# Shaping a minibinder for a retropepsin-like protein

The target, a retropepsin-like domain-containing protein from an Anaerolineales bacterium: MLTYTHDYDTAYNPAMPIVDIALRRSANQPAIQLQAIVDTGSDATMIPITYLRQIKARKGHRQILSGTAGGRYEVDLYSVSVQIGSYRPIYVDAAGTTRGNEVIIGRDVLNQFVITLNAPAHVVEVVE

The starting binder, 64 residues long: SRETLTYVGPPEDPNRALRLSERAVDRARREGRTVEVTHEQIEIPDDDNPGGVIYIWQVVAVIN

A model of the two together, with the target as the first chain:
Amino acid sequence: MLTYTHDYDTAYNPAMPIVDIALRRSANQPAIQLQAIVDTGSDATMIPITYLRQIKARKGHRQILSGTAGGRYEVDLYSVSVQIGSYRPIYVDAAGTTRGNEVIIGRDVLNQFVITLNAPAHVVEVVE
Amino acid sequence: SRETLTYVGPPEDPNRALRLSERAVDRARREGRTVEVTHEQIEIPDDDNPGGVIYIWQVVAVIN
Repeated sequence: MLTYTHDYDTAYNPAMPIVDIALRRSANQPAIQLQAIVDTGSDATMIPITYLRQIKARKGHRQILSGTAGGRYEVDLYSVSVQIGSYRPIYVDAAGTTRGNEVIIGRDVLNQFVITLNAPAHVVEVVE
Repeated sequence: SRETLTYVGPPEDPNRALRLSERAVDRARREGRTVEVTHEQIEIPDDDNPGGVIYIWQVVAVIN
């Protein structure tokens, strides 16, 4: 059985740990495939609202989140399914972002897996 | 059996969805399967601005 691995993205400097994800509104709904940044520093998975609208994700409650610099900001949360490789999908309330175009996988997803960031080899390994 | 995979990327990077699809497309071809790839920009209605649209790049890979 093969373990999920993905090379770092060297278009970033320093190179960025990334994974491929399938994003769905819910189980048995069509997915879109996205590249996502692995970010253990983020509490929540963050997804540009354009992608959330494409899958017609259900808008939930507005929440206040803390930024990495300690600032507070309001975001709308969206119920989604995030799947890495062929592993079991993880259901989260993702923060919808209106600035930037990066998809960020936060601890809400990452804490469900054993994650290895092998930076010298530029490899991410994910084990469920 | 037939698989349909949809890859998306931002309007300012038309090739991200293509690069993202490469891993699955290359694997399918190595397994001897045929793959049809379309690459286009699509419009999504902007719920916050009635009558407006949001653009994304989309690649659809149909693997047979």

The site on the target includes strand residues Thr5, Asp20 and Ile32 through Gln35, a helical patch of Thr50, Tyr51, Arg53 and Gln54, and loop residues Ala31 and Asn101. Every structure and binding effect described here is computed rather than measured. Each candidate is made from, and compared with, the best design so far, called the reference.

## The paired strands and their surroundings

Does T6I/P10D compromise binding?

Prediction: Yes, binding is compromised. In the reference, binder Thr6 lies against target Ile32 and forms a backbone hydrogen bond with target Gln33, while the binder's loop residue Pro10 touches target Asn101. The candidate has no reliable placement, and neither edit can be blamed alone.

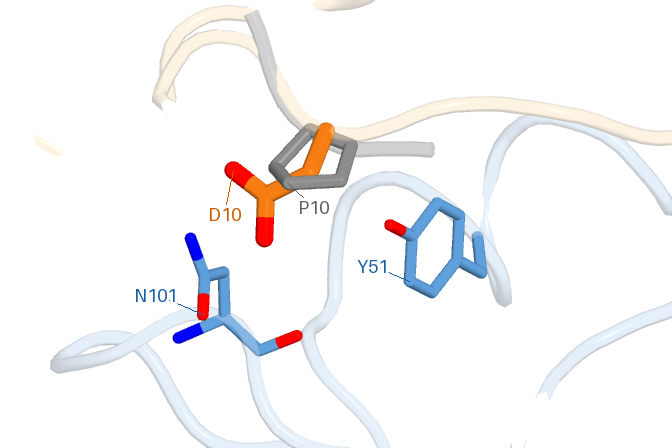
P10D overlaid on the reference pose, with the old side chain gray, the new one orange, and target Tyr51 and Asn101 blue. Dashes in these pictures mark polar contacts in a single prediction; the text follows the consensus of the predictions, so the two can differ.

Does binding rise after Y7L?

Prediction: No, it falls. Tyr7, on the binder's first strand, rests against target Gln33. With leucine the binding position is uncertain, perhaps because a branched side chain covers glutamine less well than a flat ring.

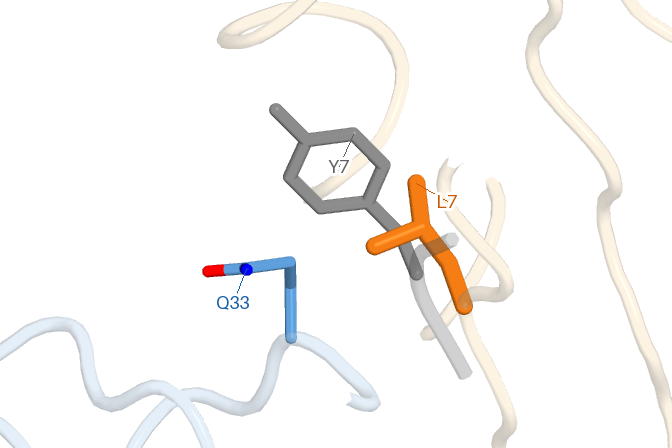
Y7L beside target Gln33.

Does R23A/I56T strengthen the binder's hold?

Prediction: No, binding weakens. Arg23, on the binder's helix, forms a salt bridge with target Asp20 and hydrogen bonds with target His6 and the Thr5 backbone. Ile56, on its third strand, meets target Gln54. Both side chains shrink, and no dependable complex emerges to separate their effects.

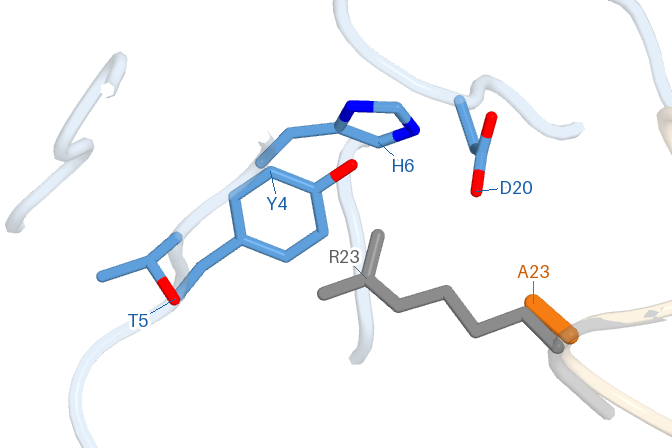
R23A overlaid on the reference pose, near target Thr5, His6 and Asp20.

## Facing the target helix

Does I56L compromise binding?

Prediction: It doesn't; it strengthens it. Binder Leu56 keeps the contact with target Gln54 and adds target Tyr51, although binder Val8 loses its backbone hydrogen bond to target Gln33. Moving the branch one carbon outward may help the side chain reach the aromatic ring. This candidate becomes the reference.

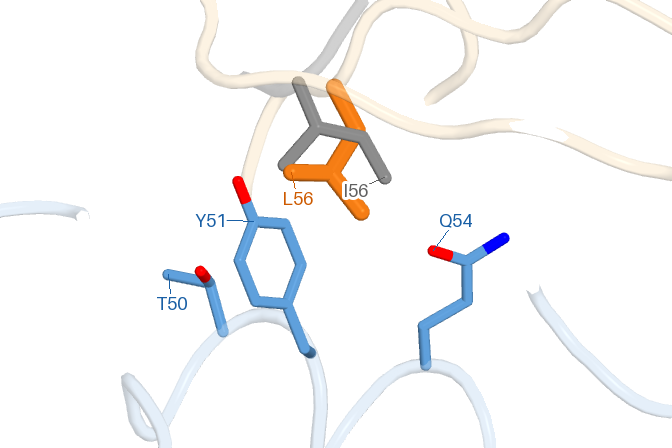
I56L beside target Thr50, Tyr51 and Gln54.

Does binding rise after L56Q?

Prediction: No, it stays about level. Binder Gln56 still lies against target Tyr51 and trades the contact with target Gln54 for a hydrogen bond to Thr50. A neutral polar group seems acceptable when it finds a partner. The reference keeps leucine.

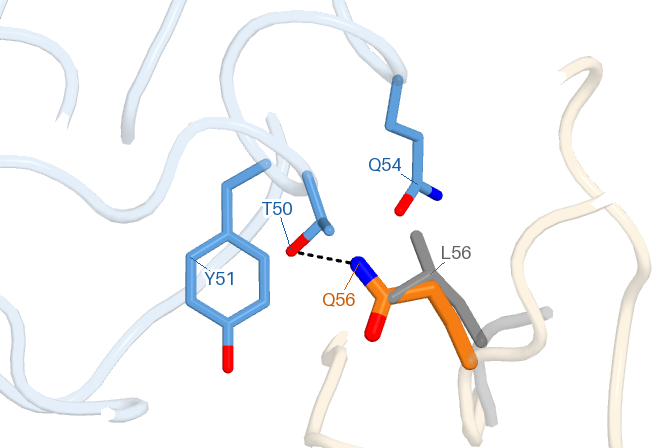
L56Q beside target Thr50, Tyr51 and Gln54.

Does P10A/I54K tighten the hold on the target?

Prediction: No, binding gets much weaker. In the reference, binder Pro10 meets target Asn101 and binder Ile54 meets target Thr50; the candidate cannot be placed with confidence. Alanine may loosen the loop, or lysine may be repelled by target Arg53.

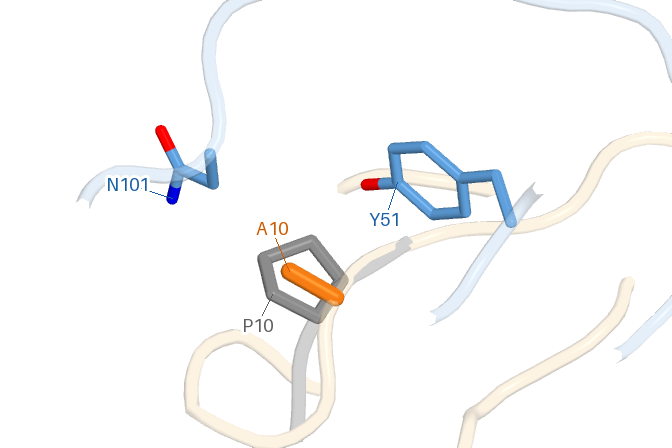
P10A overlaid on the reference pose, near target Tyr51 and Asn101.

## The binder's first strand and polar flanks

Is binding compromised by T6L?

Prediction: Yes, it weakens. Binder Thr6 now contacts target Gln33 only through its backbone, so no lost side-chain contact explains the decline or the uncertain placement. Threonine favors strands and may hold that backbone in shape better than leucine.

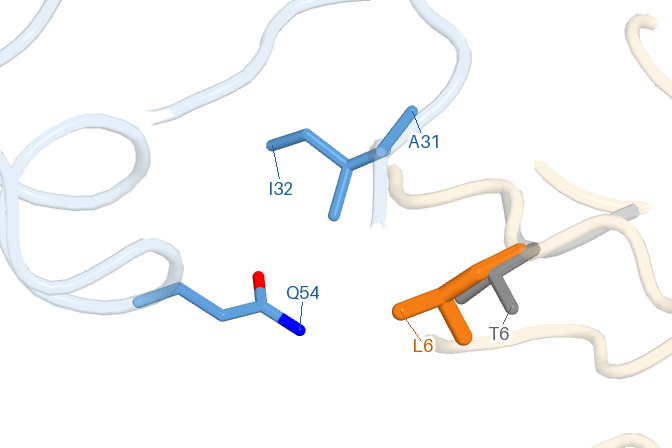
T6L near target Ala31, Ile32 and Gln54.

Does binding increase with E12V?

Prediction: No, it falls sharply. The binder's loop residue Glu12 only grazes target Asn101, yet valine leaves no convincing bound arrangement. So faint a contact does not explain the loss.

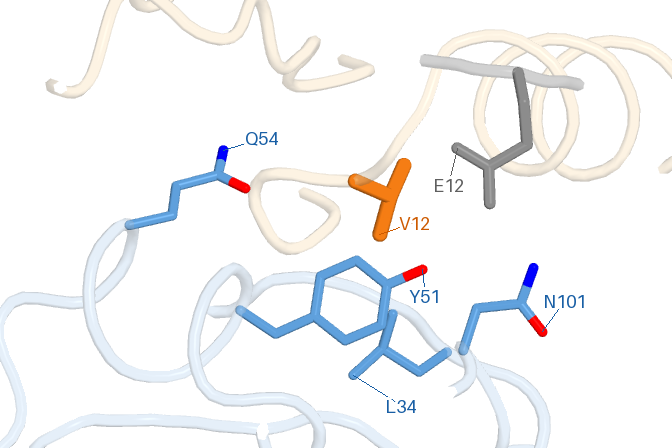
E12V overlaid on the reference pose, with target Leu34, Tyr51, Gln54 and Asn101.

Does R23L/D48T strengthen binding?

Prediction: No, it becomes far weaker. The edits remove the charges behind two salt bridges, from binder Arg23 to target Asp20 and from binder Asp48, in a loop, to target Arg53. No trustworthy complex results, and either loss could be responsible.

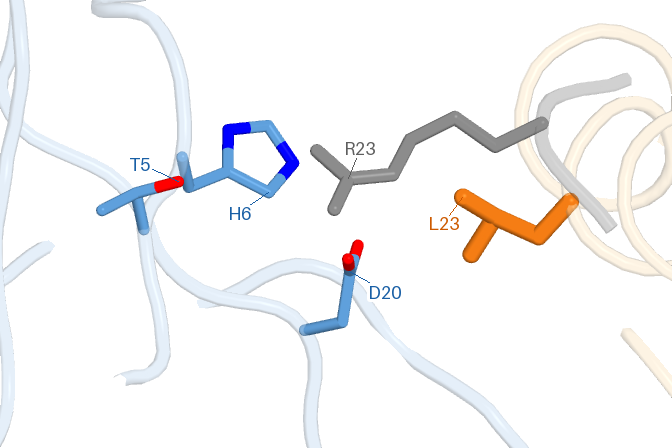
R23L near target Thr5, His6 and Asp20.

Does V8A compromise binding?

Prediction: No, binding is essentially intact. Binder Val8 nestles among target Ile32, Leu34 and Tyr51. Alanine keeps only Tyr51 of these, but its backbone bonds to target Gln33 again, and binder Leu56 reaches target Thr50. These gains may offset the lost nonpolar contact. The reference keeps valine.

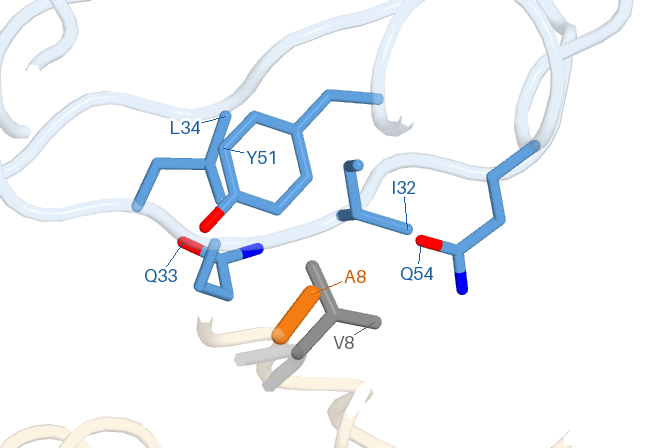
V8A among target Ile32, Gln33, Leu34 and Tyr51.

Does binding rise after Y7R/P10L?

Prediction: No, it drops steeply. The binder gives up the Tyr7 ring on target Gln33 and the rigid Pro10 beside target Asn101, and its position becomes uncertain. Both replacements are more flexible, which may matter, but their effects cannot be told apart.

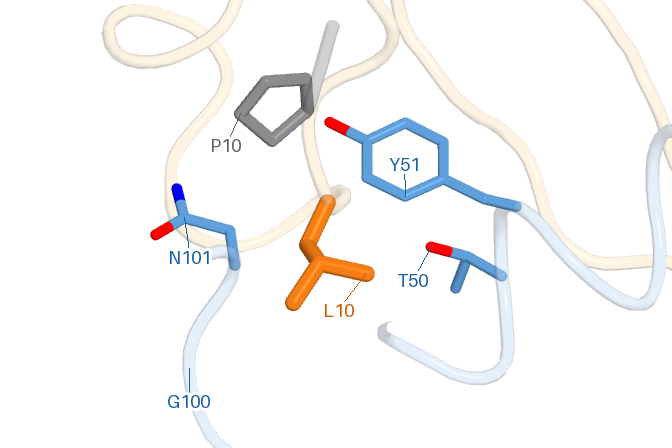
P10L near target Thr50, Tyr51, Gly100 and Asn101.

## Across the binder's sheet

Does R23M/I54M strengthen the binder's hold?

Prediction: No, binding stays roughly where it was. Binder Met23 retains none of arginine's contacts, while binder Met54 extends from target Thr50 to Ile49 as well. Binder Val8, Glu12 and Leu56 gain contacts with target Gln33, Asn101 and Thr50, respectively. The salt bridge to target Asp20 thus appears dispensable, at least in this pairing. Neither edit is kept.

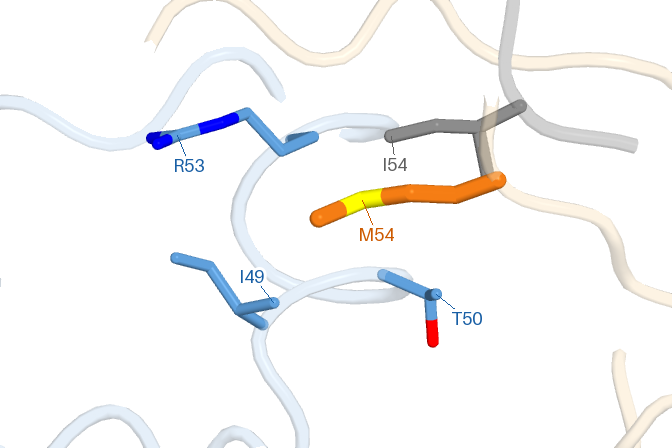
I54M beside target Ile49, Thr50 and Arg53.

Does L56A compromise binding?

Prediction: Yes, severely. Binder Leu56 spans target Tyr51 and Gln54, whereas the alanine candidate finds no reliable fit. A methyl group is probably too short to fill a space that leucine and glutamine both reach across.

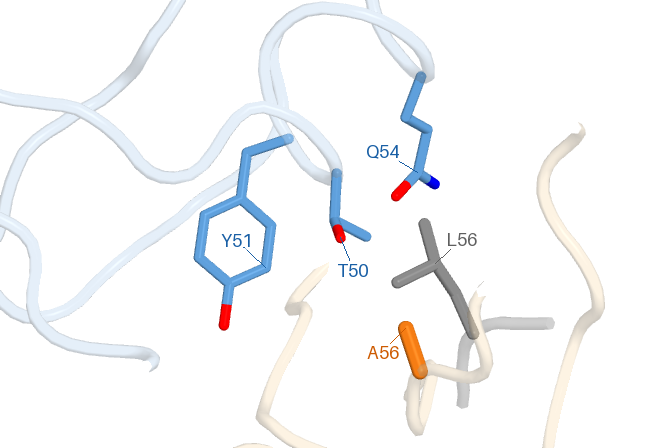
L56A beside target Thr50, Tyr51 and Gln54.

Does binding improve after I44Q?

Prediction: No, it falls. Ile44, on the binder's second strand, leans on target Gln54, and glutamine leaves the complex poorly defined. This position may need isoleucine's nonpolar surface or its preference for strands.

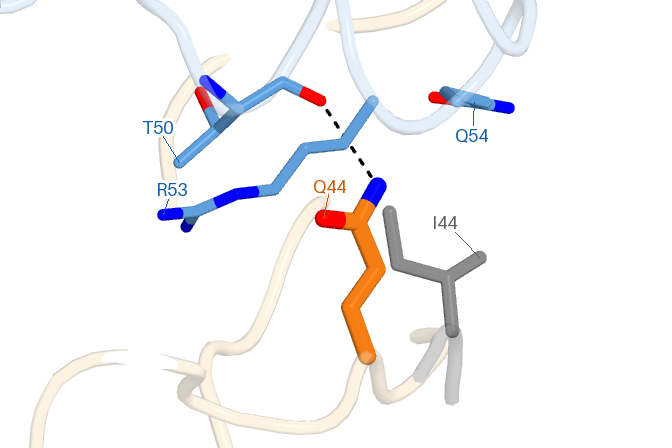
I44Q near target Thr50, Arg53 and Gln54.

Does T6E strengthen the hold on the target?

Prediction: No, binding gets far weaker. Binder Thr6 pairs with the backbone of target Gln33, but the candidate has no dependable placement. Like leucine, glutamate may support the strand less well, and a charge near target Ile32 could add to the cost.

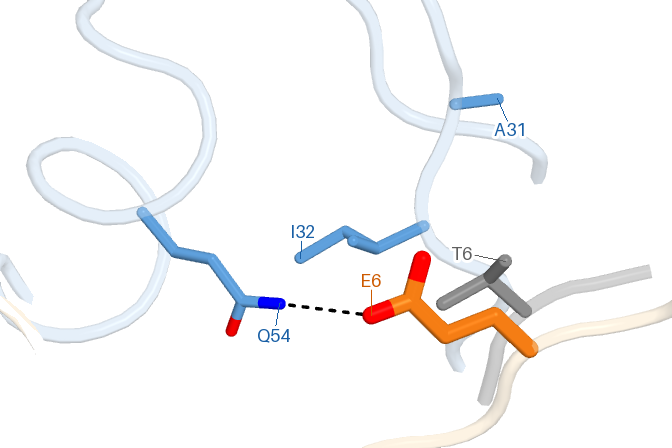
T6E near target Ala31, Ile32 and Gln54.

Does Y7F compromise binding?

Prediction: It doesn't; it strengthens it greatly. Binder Phe7 rests on target Gln33 as tyrosine does. Binder Val8 regains its backbone bond to that residue and touches target Gln54, and binder Arg16 meets target Gln35. Removing the hydroxyl while keeping the ring may let the strand settle better. This candidate becomes the reference.

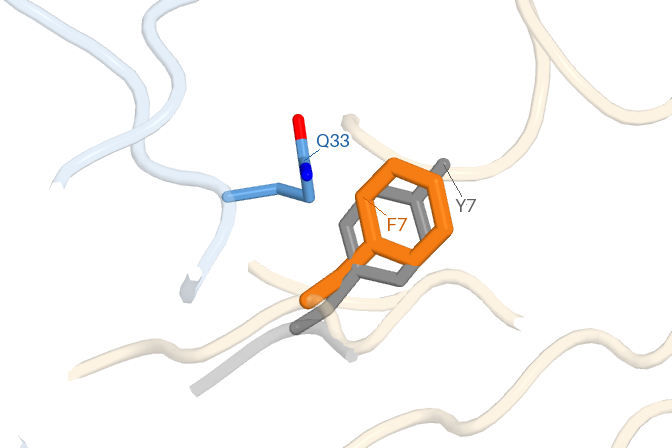
Y7F beside target Gln33.

Does binding rise after I54G/Y55R?

Prediction: Yes, it rises greatly. Binder Ile54 lies against target Thr50 and Arg53, whereas glycine only brushes Thr50. Binder Arg55 brushes it too, where tyrosine has no lasting contact.

Binder Ile44 and Leu56 now reach target Thr50, and binder Thr6 regains target Ile32. Meanwhile binder Val8 leaves target Gln54, and binder Leu20 leaves target Asp20 and Gln33. Less bulk at binder position 54 may let the sheet settle against the target helix, though neither edit is tested alone. Both enter the reference.

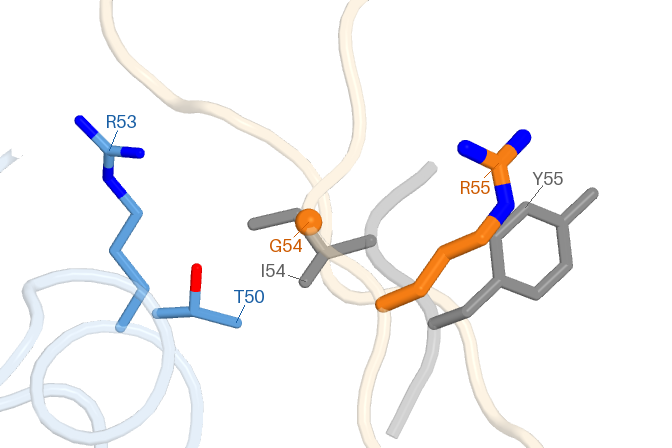
I54G/Y55R beside target Thr50 and Arg53.

Does L5V/L56K strengthen binding?

Prediction: No, it becomes much weaker. Binder Leu5 hardly meets target Gln33, while binder Leu56 sits against target Thr50 and Tyr51. The candidate cannot be placed reliably. Burying lysine's charge is a plausible cause, but the valine may contribute.

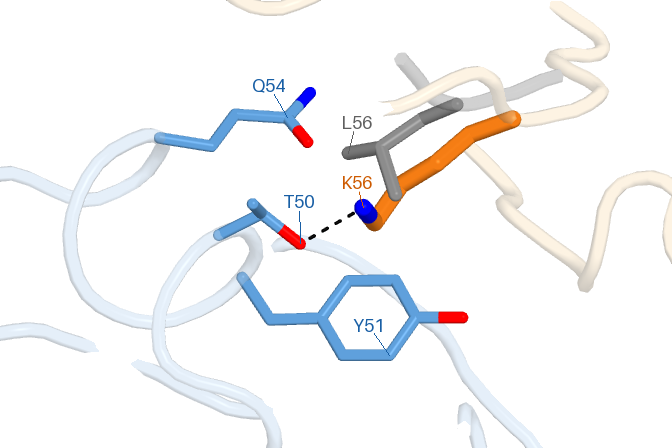
L56K beside target Thr50, Tyr51 and Gln54.

## The whole interface

The best design carries Y7F/I54G/Y55R/I56L. Its interface is modelled with confidence, and it is predicted to bind far better than the start.

Its sequence: SRETLTFVGPPEDPNRALRLSERAVDRARREGRTVEVTHEQIEIPDDDNPGGVGRLWQVVAVIN

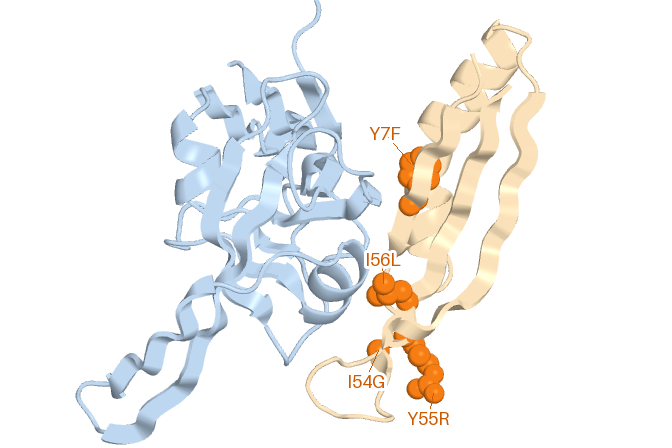
The final complex, with the target pale blue, the binder pale orange, and side chains that differ from the start as orange spheres.

The predictions favor a binder strand that pairs with target Gln33 through the backbones of positions 6 and 8. They prefer threonine at 6 and phenylalanine at 7, and accept valine or alanine at 8. Against the target helix, they favor nonpolar Ile44 and a side chain at 56 that is uncharged and reaches target Tyr51, with leucine and glutamine about equal. Binder Gly54 and Arg55 are favored as a pair.

Around this core, binder Pro10 and Glu12 meet target Asn101, binder Arg16 and Leu20 cover target Gln35, binder Asp46 and Asp48 form salt bridges with target Arg53, and binder Gln58 hydrogen-bonds to target Gln54.

In the binder, the predictions argue against leucine or glutamate at 6, leucine at 7, valine at 12, glutamine at 44 and alanine at 56. Replacing Pro10 or Asp48, or putting lysine at 54 or 56, also looks unfavorable, though that evidence comes only from paired edits.